# Designing a minibinder against an AIG2-like domain

A helix-borne tyrosine stands out at this site, with a pair of arginines on a nearby helix and an aromatic, glycine-rich loop close by. The target is a gamma-glutamylcyclotransferase AIG2-like domain-containing protein from Candidatus Pelagibacterales, possibly just one domain of it. No assay is involved here: all structures and binding outcomes are computational predictions.

Target sequence: MLYFAYGSNLHQKQMKRRCKNSKYIGCYTLKNFKLSFRNYYLGGGVADIEKKQNSFVLGAIYKITKGDEKKLDVYENYPVTYIKKYFTLNGTKVMYYYMPKKTKHFPPSKRYLNIIIQGYKDCGYRDSLIVISKNKKIKVK

Starting binder, 66 residues: MISKKEADRVVKLFHEAQSAAEKKGPLSEEDLREIAEIVVDRLSDFYGWSDEDKKEAVEIAMASKQ

Co-folded model of the target and the binder:
Amino acid sequence: MLYFAYGSNLHQKQMKRRCKNSKYIGCYTLKNFKLSFRNYYLGGGVADIEKKQNSFVLGAIYKITKGDEKKLDVYENYPVTYIKKYFTLNGTKVMYYYMPKKTKHFPPSKRYLNIIIQGYKDCGYRDSLIVISKNKKIKVK
Amino acid sequence: MISKKEADRVVKLFHEAQSAAEKKGPLSEEDLREIAEIVVDRLSDFYGWSDEDKKEAVEIAMASKQ
Repeated sequence: MLYFAYGSNLHQKQMKRRCKNSKYIGCYTLKNFKLSFRNYYLGGGVADIEKKQNSFVLGAIYKITKGDEKKLDVYENYPVTYIKKYFTLNGTKVMYYYMPKKTKHFPPSKRYLNIIIQGYKDCGYRDSLIVISKNKKIKVK
Repeated sequence: MISKKEADRVVKLFHEAQSAAEKKGPLSEEDLREIAEIVVDRLSDFYGWSDEDKKEAVEIAMASKQ
């Protein structure tokens, strides 16, 4: 199955370690969504996405196995913290995790944000796009 | 050595993950340890844990299993 990552699993070394059978497919910019960071009591804001016209989310697509999905469900605390949704890309469903409870924005820790930034670099996003995404009112905690 | 607040979060997430997985059938001791390791690995995105801290966190989760 296809999986869209927009948080720490953008970091390709980390994703391979967490999901040993995963295959990086490529970068993908999800249009009409925005990246948010929500207070989840983990010492900083945790990545989430939601529909927002004229916004975009920088992400990556991986091919994952059922075993990989089982591990990701634990990583994402499914179905308590994150639940699953799908979009269609060239006739194929792509799964992503999202938070159903849209708590107030809370800035990510420097540690967590640096993992995401490394993930953008791993995916080959241009520095200008990385700066724009980073600057969308994200405060380092 | 991990803080009490960090330990409480480990246990909370581990119990939630254990409960979700048990809905699909009984869990072996090895299944529970795998869940604990995944929970601790996820939390390491947020905490500056050493390898010793992670081992401690896994054992705290395992000691808390229901």

That tyrosine is target Y75, and the arginines are target R17 and R18. Binder helix 2 lies against them, while helix 1 reaches the target loops around Y41 and N77. Mutations always refer to the binder. Each round is compared with the working design, the best so far.

## Helix 2 and the target's helices

Round 1. With D41N, predicted affinity for the target falls sharply. D41, in helix 2, forms salt bridges with target R17 and R18 and both packs against and hydrogen-bonds to target Y75. Asparagine only grazes R18 and Y75, and binder Y47 loses its backbone hydrogen bond to target R111. The two side chains are nearly the same size, so the negative charge is probably what matters.

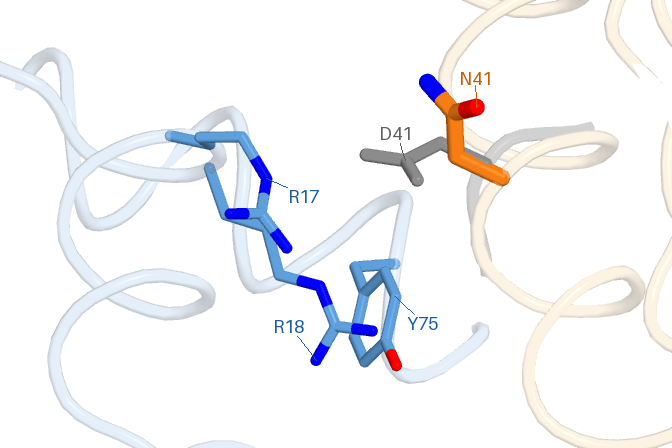
D41N with target R17, R18 and Y75, showing the old side chain in gray, the new one in orange and target residues in blue. Only one of the repeated predictions is pictured each time, with dashes for its possible hydrogen bonds; the text follows the consensus of the predictions, so the two can differ.

Round 2. For E34D, computed affinity is similar to the working design's. The helix 2 glutamate only brushes target K71, and the shorter aspartate has no stable contact, so there seems little to lose. The starting binder stays.

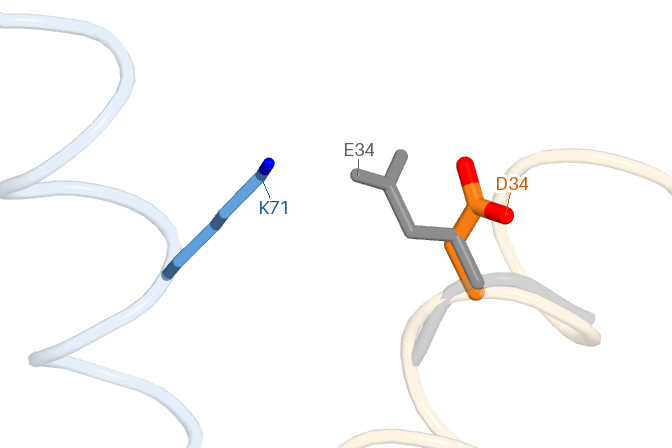
E34D beside target K71.

Round 3. The predicted effect of R9S/I38E on binding is strongly detrimental. In helix 1, R9 hydrogen-bonds to the backbone of target Y41 and rests on Y41 and L42; serine hardly reaches Y41. In helix 2, I38 packs against target K71, V74 and Y75, while glutamate loses Y75 and puts a charge on a largely nonpolar patch. Either change could be responsible.

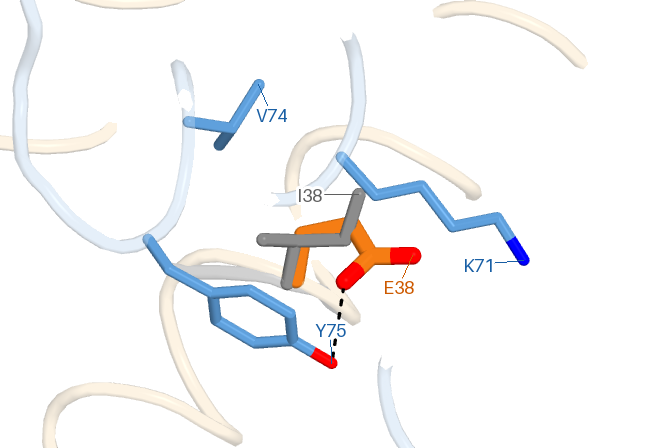
I38E with target K71, V74 and Y75.

## Helix 1 and the N77 loop

Round 4. Per the model, E16R/I35L probably impairs recognition of the target. E16, in helix 1, hydrogen-bonds to target N77 and lies against V80. Arginine gives up both for a hydrogen bond to target Y40. L35, in helix 2, sits more firmly on target V74 than isoleucine does, but the pair is still a net loss.

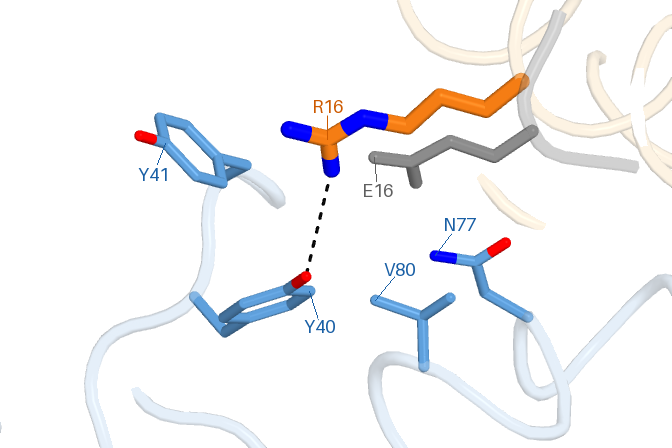
E16R with target Y40, Y41, N77 and V80.

Round 5. The E16R/E34D variant is predicted to bind the target worse. R16 now only skims target Y40 and N77, and D34 again has no stable partner. Helix 1 contacts shift too, with binder R9 losing its hydrogen bond to target Y41. Since E34D is neutral alone, E16R is the likely cause, and neither variant containing it is kept.

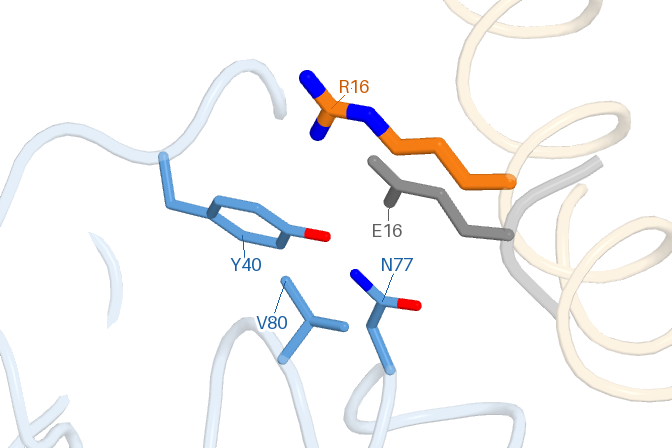
E16R with target Y40, N77 and V80.

## The end of helix 2 and the V74 patch

Round 6. With S44E/F46Y, modelled affinity falls. Both positions are late in helix 2. Residue 44 keeps its backbone hydrogen bond to target R111, and tyrosine packs against target L42, V46 and Y112 just as phenylalanine does. The contacts do not explain the loss, and the pair is dropped.

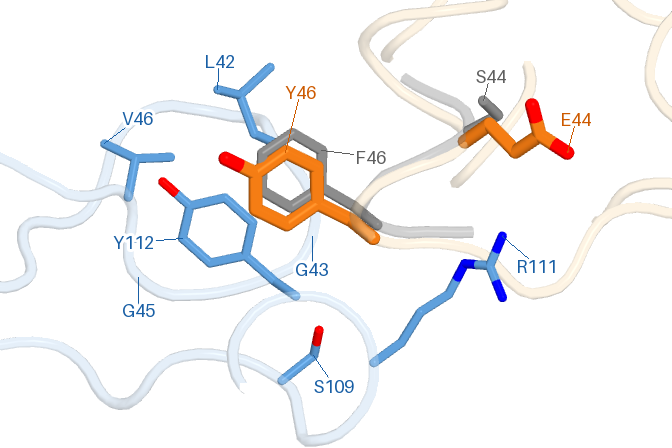
S44E/F46Y with target L42, V46, R111 and Y112.

Round 7. For V39K/G48P, predicted affinity is higher than the working design's. V39, in helix 2, has only a glancing contact with target V74. Lysine lays its long chain on V74 and hydrogen-bonds to that residue's backbone. Loop position 48 barely meets target R111 either way, though proline may stiffen the loop. Binder K12 and L13 also gain packing on the target's Y41 loop, while R9 loses its hydrogen bond there. The mutations are not separated, and both enter the working design.

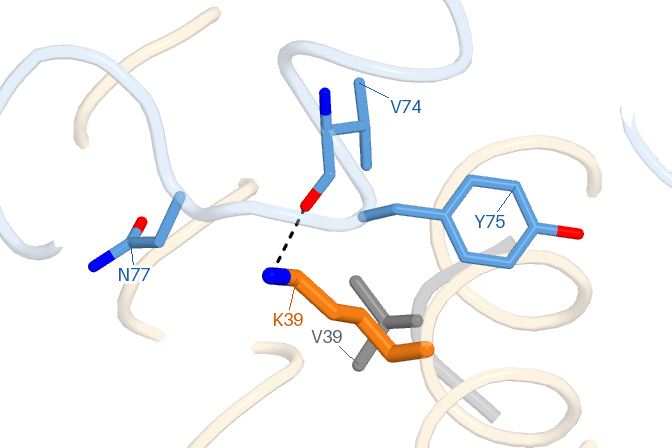
V39K with target V74, Y75 and N77.

Round 8. The computed effect of I38Q/K39R on binding is detrimental. Glutamine keeps I38's contacts with target V74 and Y75 but loses K71. Arginine keeps those of K39 and adds a hydrogen bond to the backbone of target Y75. A polar residue at 38 may cost more than that bond returns, although neither change is tested alone. I38 and K39 stay.

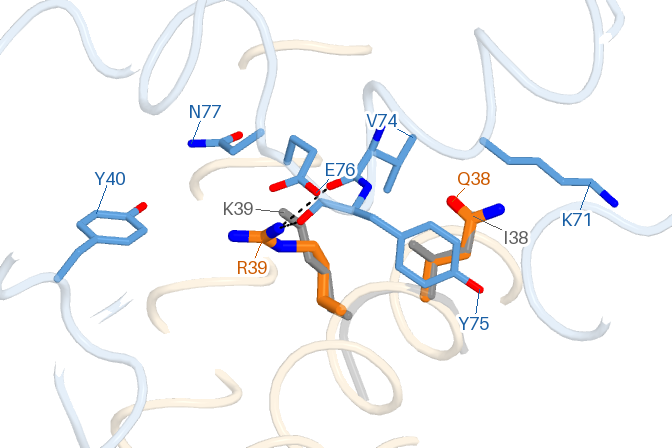
I38Q/K39R with target K71, V74, Y75 and N77.

## The Y41 loop and its surroundings

Round 9. Per the model, R9F/A20I probably enhances recognition of the target. In the working design, R9 packs only on target Y41, whereas phenylalanine covers both Y41 and L42. Further along helix 1, A20 has no lasting contact, and isoleucine reaches target V80. Binder K5, F46 and Y47 also gain contacts with the Y41 loop as K12 and L13 lose some. Added nonpolar packing plausibly explains the gain, and both mutations are carried forward.

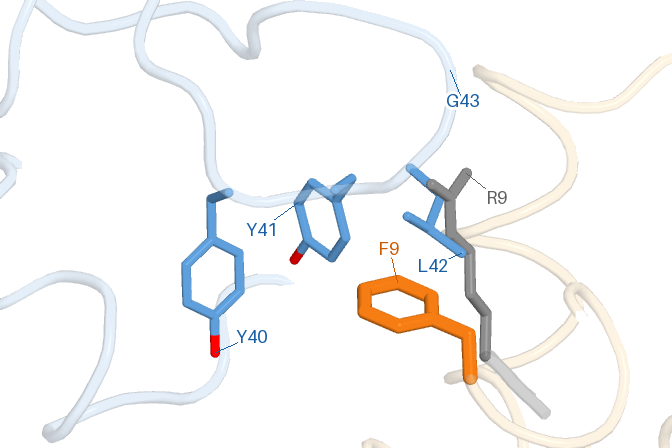
R9F with target Y40, Y41, L42 and G43.

Round 10. The F46L variant is expected to bind the target about as well. Leucine packs against target Y41, V46 and Y112, as phenylalanine does. This pocket appears to accept a hydrophobic side chain without a ring. With no gain, F46 stays.

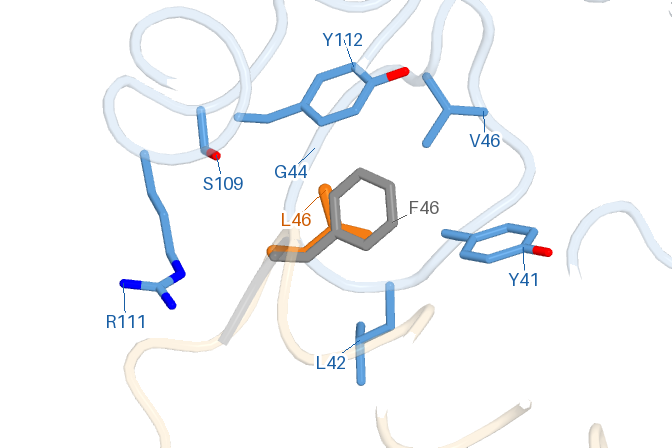
F46L with target Y41, V46 and Y112.

Round 11. With F9Y/L43M, predicted affinity stays about where it was. Tyrosine keeps target Y41 but loses L42, and position 43 in helix 2 swaps a faint contact with Y41 for a faint one with L42. Other contacts with this loop move from binder K5, F46 and Y47 to K12, L13 and E16, perhaps balancing out. The working design is unchanged.

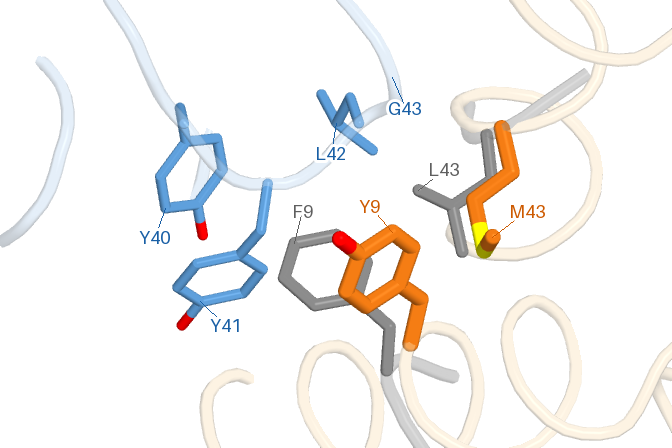
F9Y/L43M with target Y40, Y41, L42 and G43.

Round 12. For I20A/P48G, modelled affinity is lower than the working design's. Both positions return to their starting residues. Alanine loses the packing on target V80, while position 48 stays marginal to target R111. The lost packing is the visible explanation, but a more flexible loop could contribute. I20 and P48 are retained.

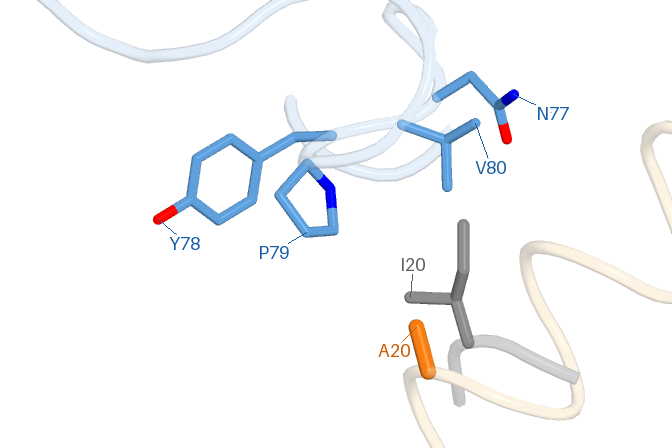
I20A with target N77, Y78, P79 and V80.

Round 13. The predicted effect of F9V/F46M on binding is neutral. Valine still reaches target Y41 and L42. Methionine keeps target V46 and Y112 and exchanges Y41 for Y40 and G43. Both positions seem to tolerate different nonpolar shapes, and the phenylalanines stay.

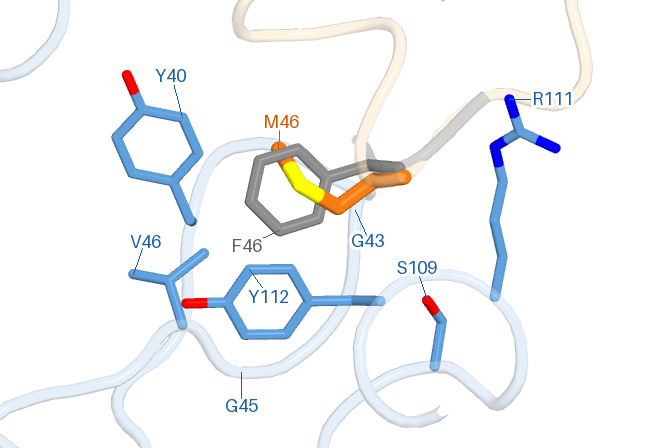
F46M with target Y40, G43, V46 and Y112.

## The arginine pair and the Y41 loop

Round 14. Per the model, I35V/D41Y probably impairs recognition of the target. Position 35 only brushes target V74 before and after. Tyrosine at 41 keeps the backbone hydrogen bond to target R18 but loses the salt bridges and the contacts with target Y75. As with D41N, the missing charge is the likely cost, and the pair is discarded.

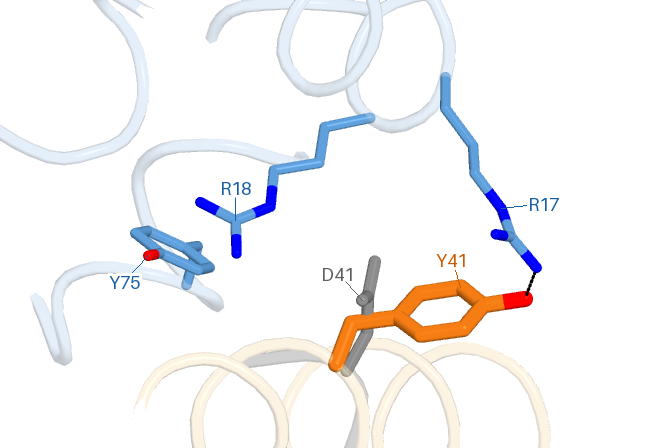
D41Y with target R17, R18 and Y75.

Round 15. The K5N/L13F variant is computed to bind the target about as well. In helix 1, F13 extends leucine's packing on target Y41 to Y40. Meanwhile N5 gives up the lysine's contact with target L42, and binder Y47 loses L42 too. These changes may cancel, and neither mutation is adopted.

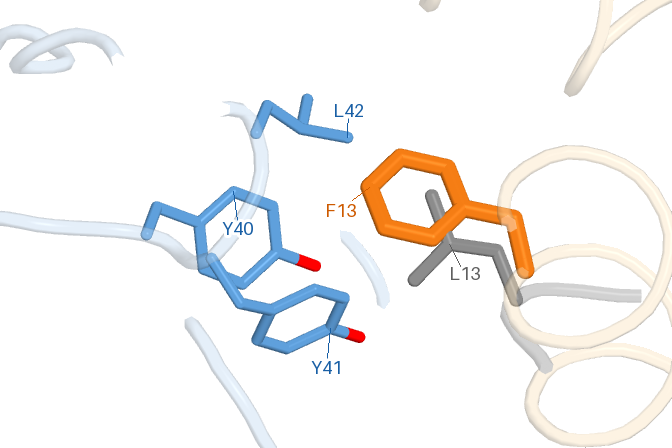
L13F with target Y40, Y41 and L42.

## Helix 2 between Y75 and E76

Round 16. With R42V/F46L, predicted affinity falls sharply. R42 packs against target Y41 and Y75, hydrogen-bonds to the Y75 backbone and forms a salt bridge with target E76. The variant cannot be placed on the target with confidence, so its contacts are unknown. F46L alone is neutral, which points to R42V: valine presumably lacks the reach and charge needed here.

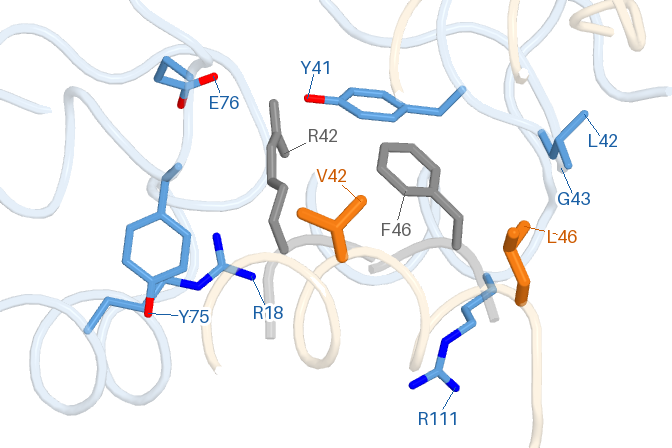
R42V/F46L laid onto the earlier design's pose, with target R18, Y41, Y75 and E76.

Round 17. For R42K, computed affinity is higher than the working design's. Lysine keeps the packing on target Y41 and Y75 and the salt bridge to E76. It gives up the hydrogen bond to the Y75 backbone, but no longer holds a positive charge close to target R18. Reduced repulsion may explain the gain, though that close approach also disappears in round 10 without benefit. K42 joins the working design.

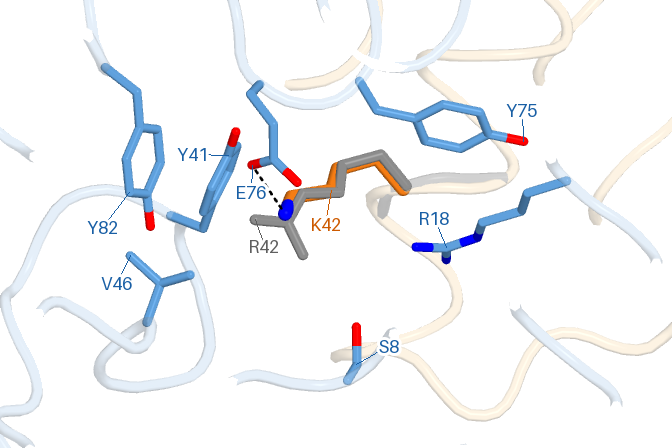
R42K with target R18, Y41, Y75 and E76.

Round 18. The modelled effect of I38V/Y47W on binding is strongly detrimental. Valine keeps target V74 and Y75 but falls short of K71. In the binder's loop, tryptophan retains tyrosine's packing on target L42 and its backbone hydrogen bond to R111. Binder L13 and K42 both lose contact with target Y41. Reduced packing at 38 or the bulkier ring at 47 could be responsible, and both are left out.

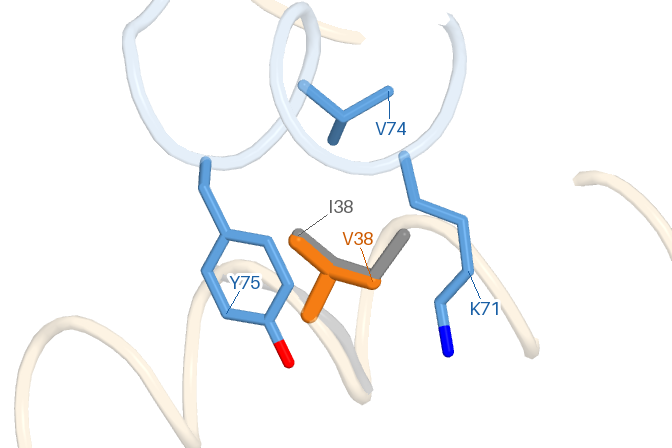
I38V with target K71, V74 and Y75.

## The whole interface

The best design comes from round 17 and carries R9F/A20I/V39K/R42K/G48P. It is predicted to bind far better than the starting binder, with a confidently modelled interface.

Final sequence: MISKKEADFVVKLFHEAQSIAEKKGPLSEEDLREIAEIKVDKLSDFYPWSDEDKKEAVEIAMASKQ

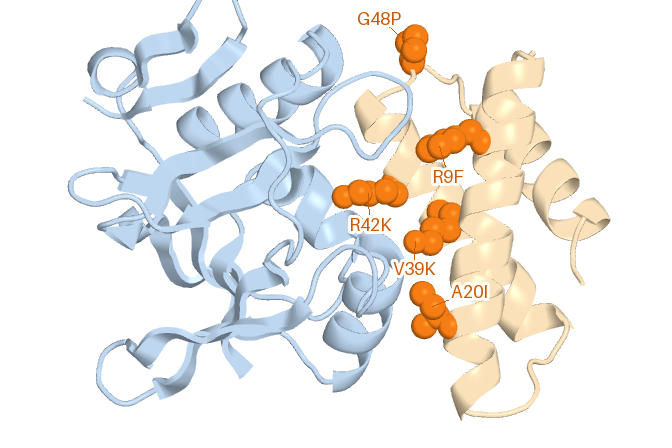
The final complex, with the target in pale blue, the binder in pale orange and side chains that differ from the start as orange spheres.

The predictions favor a binder anchored by complementary charges on helix 2. Aspartate at 41 pairs with target R17 and R18, and both neutral replacements fare worse. D45, never varied, also pairs with R18. Position 42 favors a long, positive side chain that lies on target Y41 and Y75 and reaches E76, with lysine ahead of arginine.

Around this core, the favored designs have isoleucine at 38 covering target K71, V74 and Y75, and lysine at 39 bonding to the V74 backbone. They place nonpolar side chains at 9 against target Y41 and L42, at 20 against V80, and at 46 against V46 and Y112. Positions 9 and 46 tolerate several shapes. E16, P48 and Y47 are also retained, the last bonding to target R111 through its backbone.

The predictions argue against removing the charge at 41, putting valine at 42 or putting arginine at 16. Smaller or polar residues at 38 also look risky, as does S44E/F46Y, although that evidence comes only from paired mutations.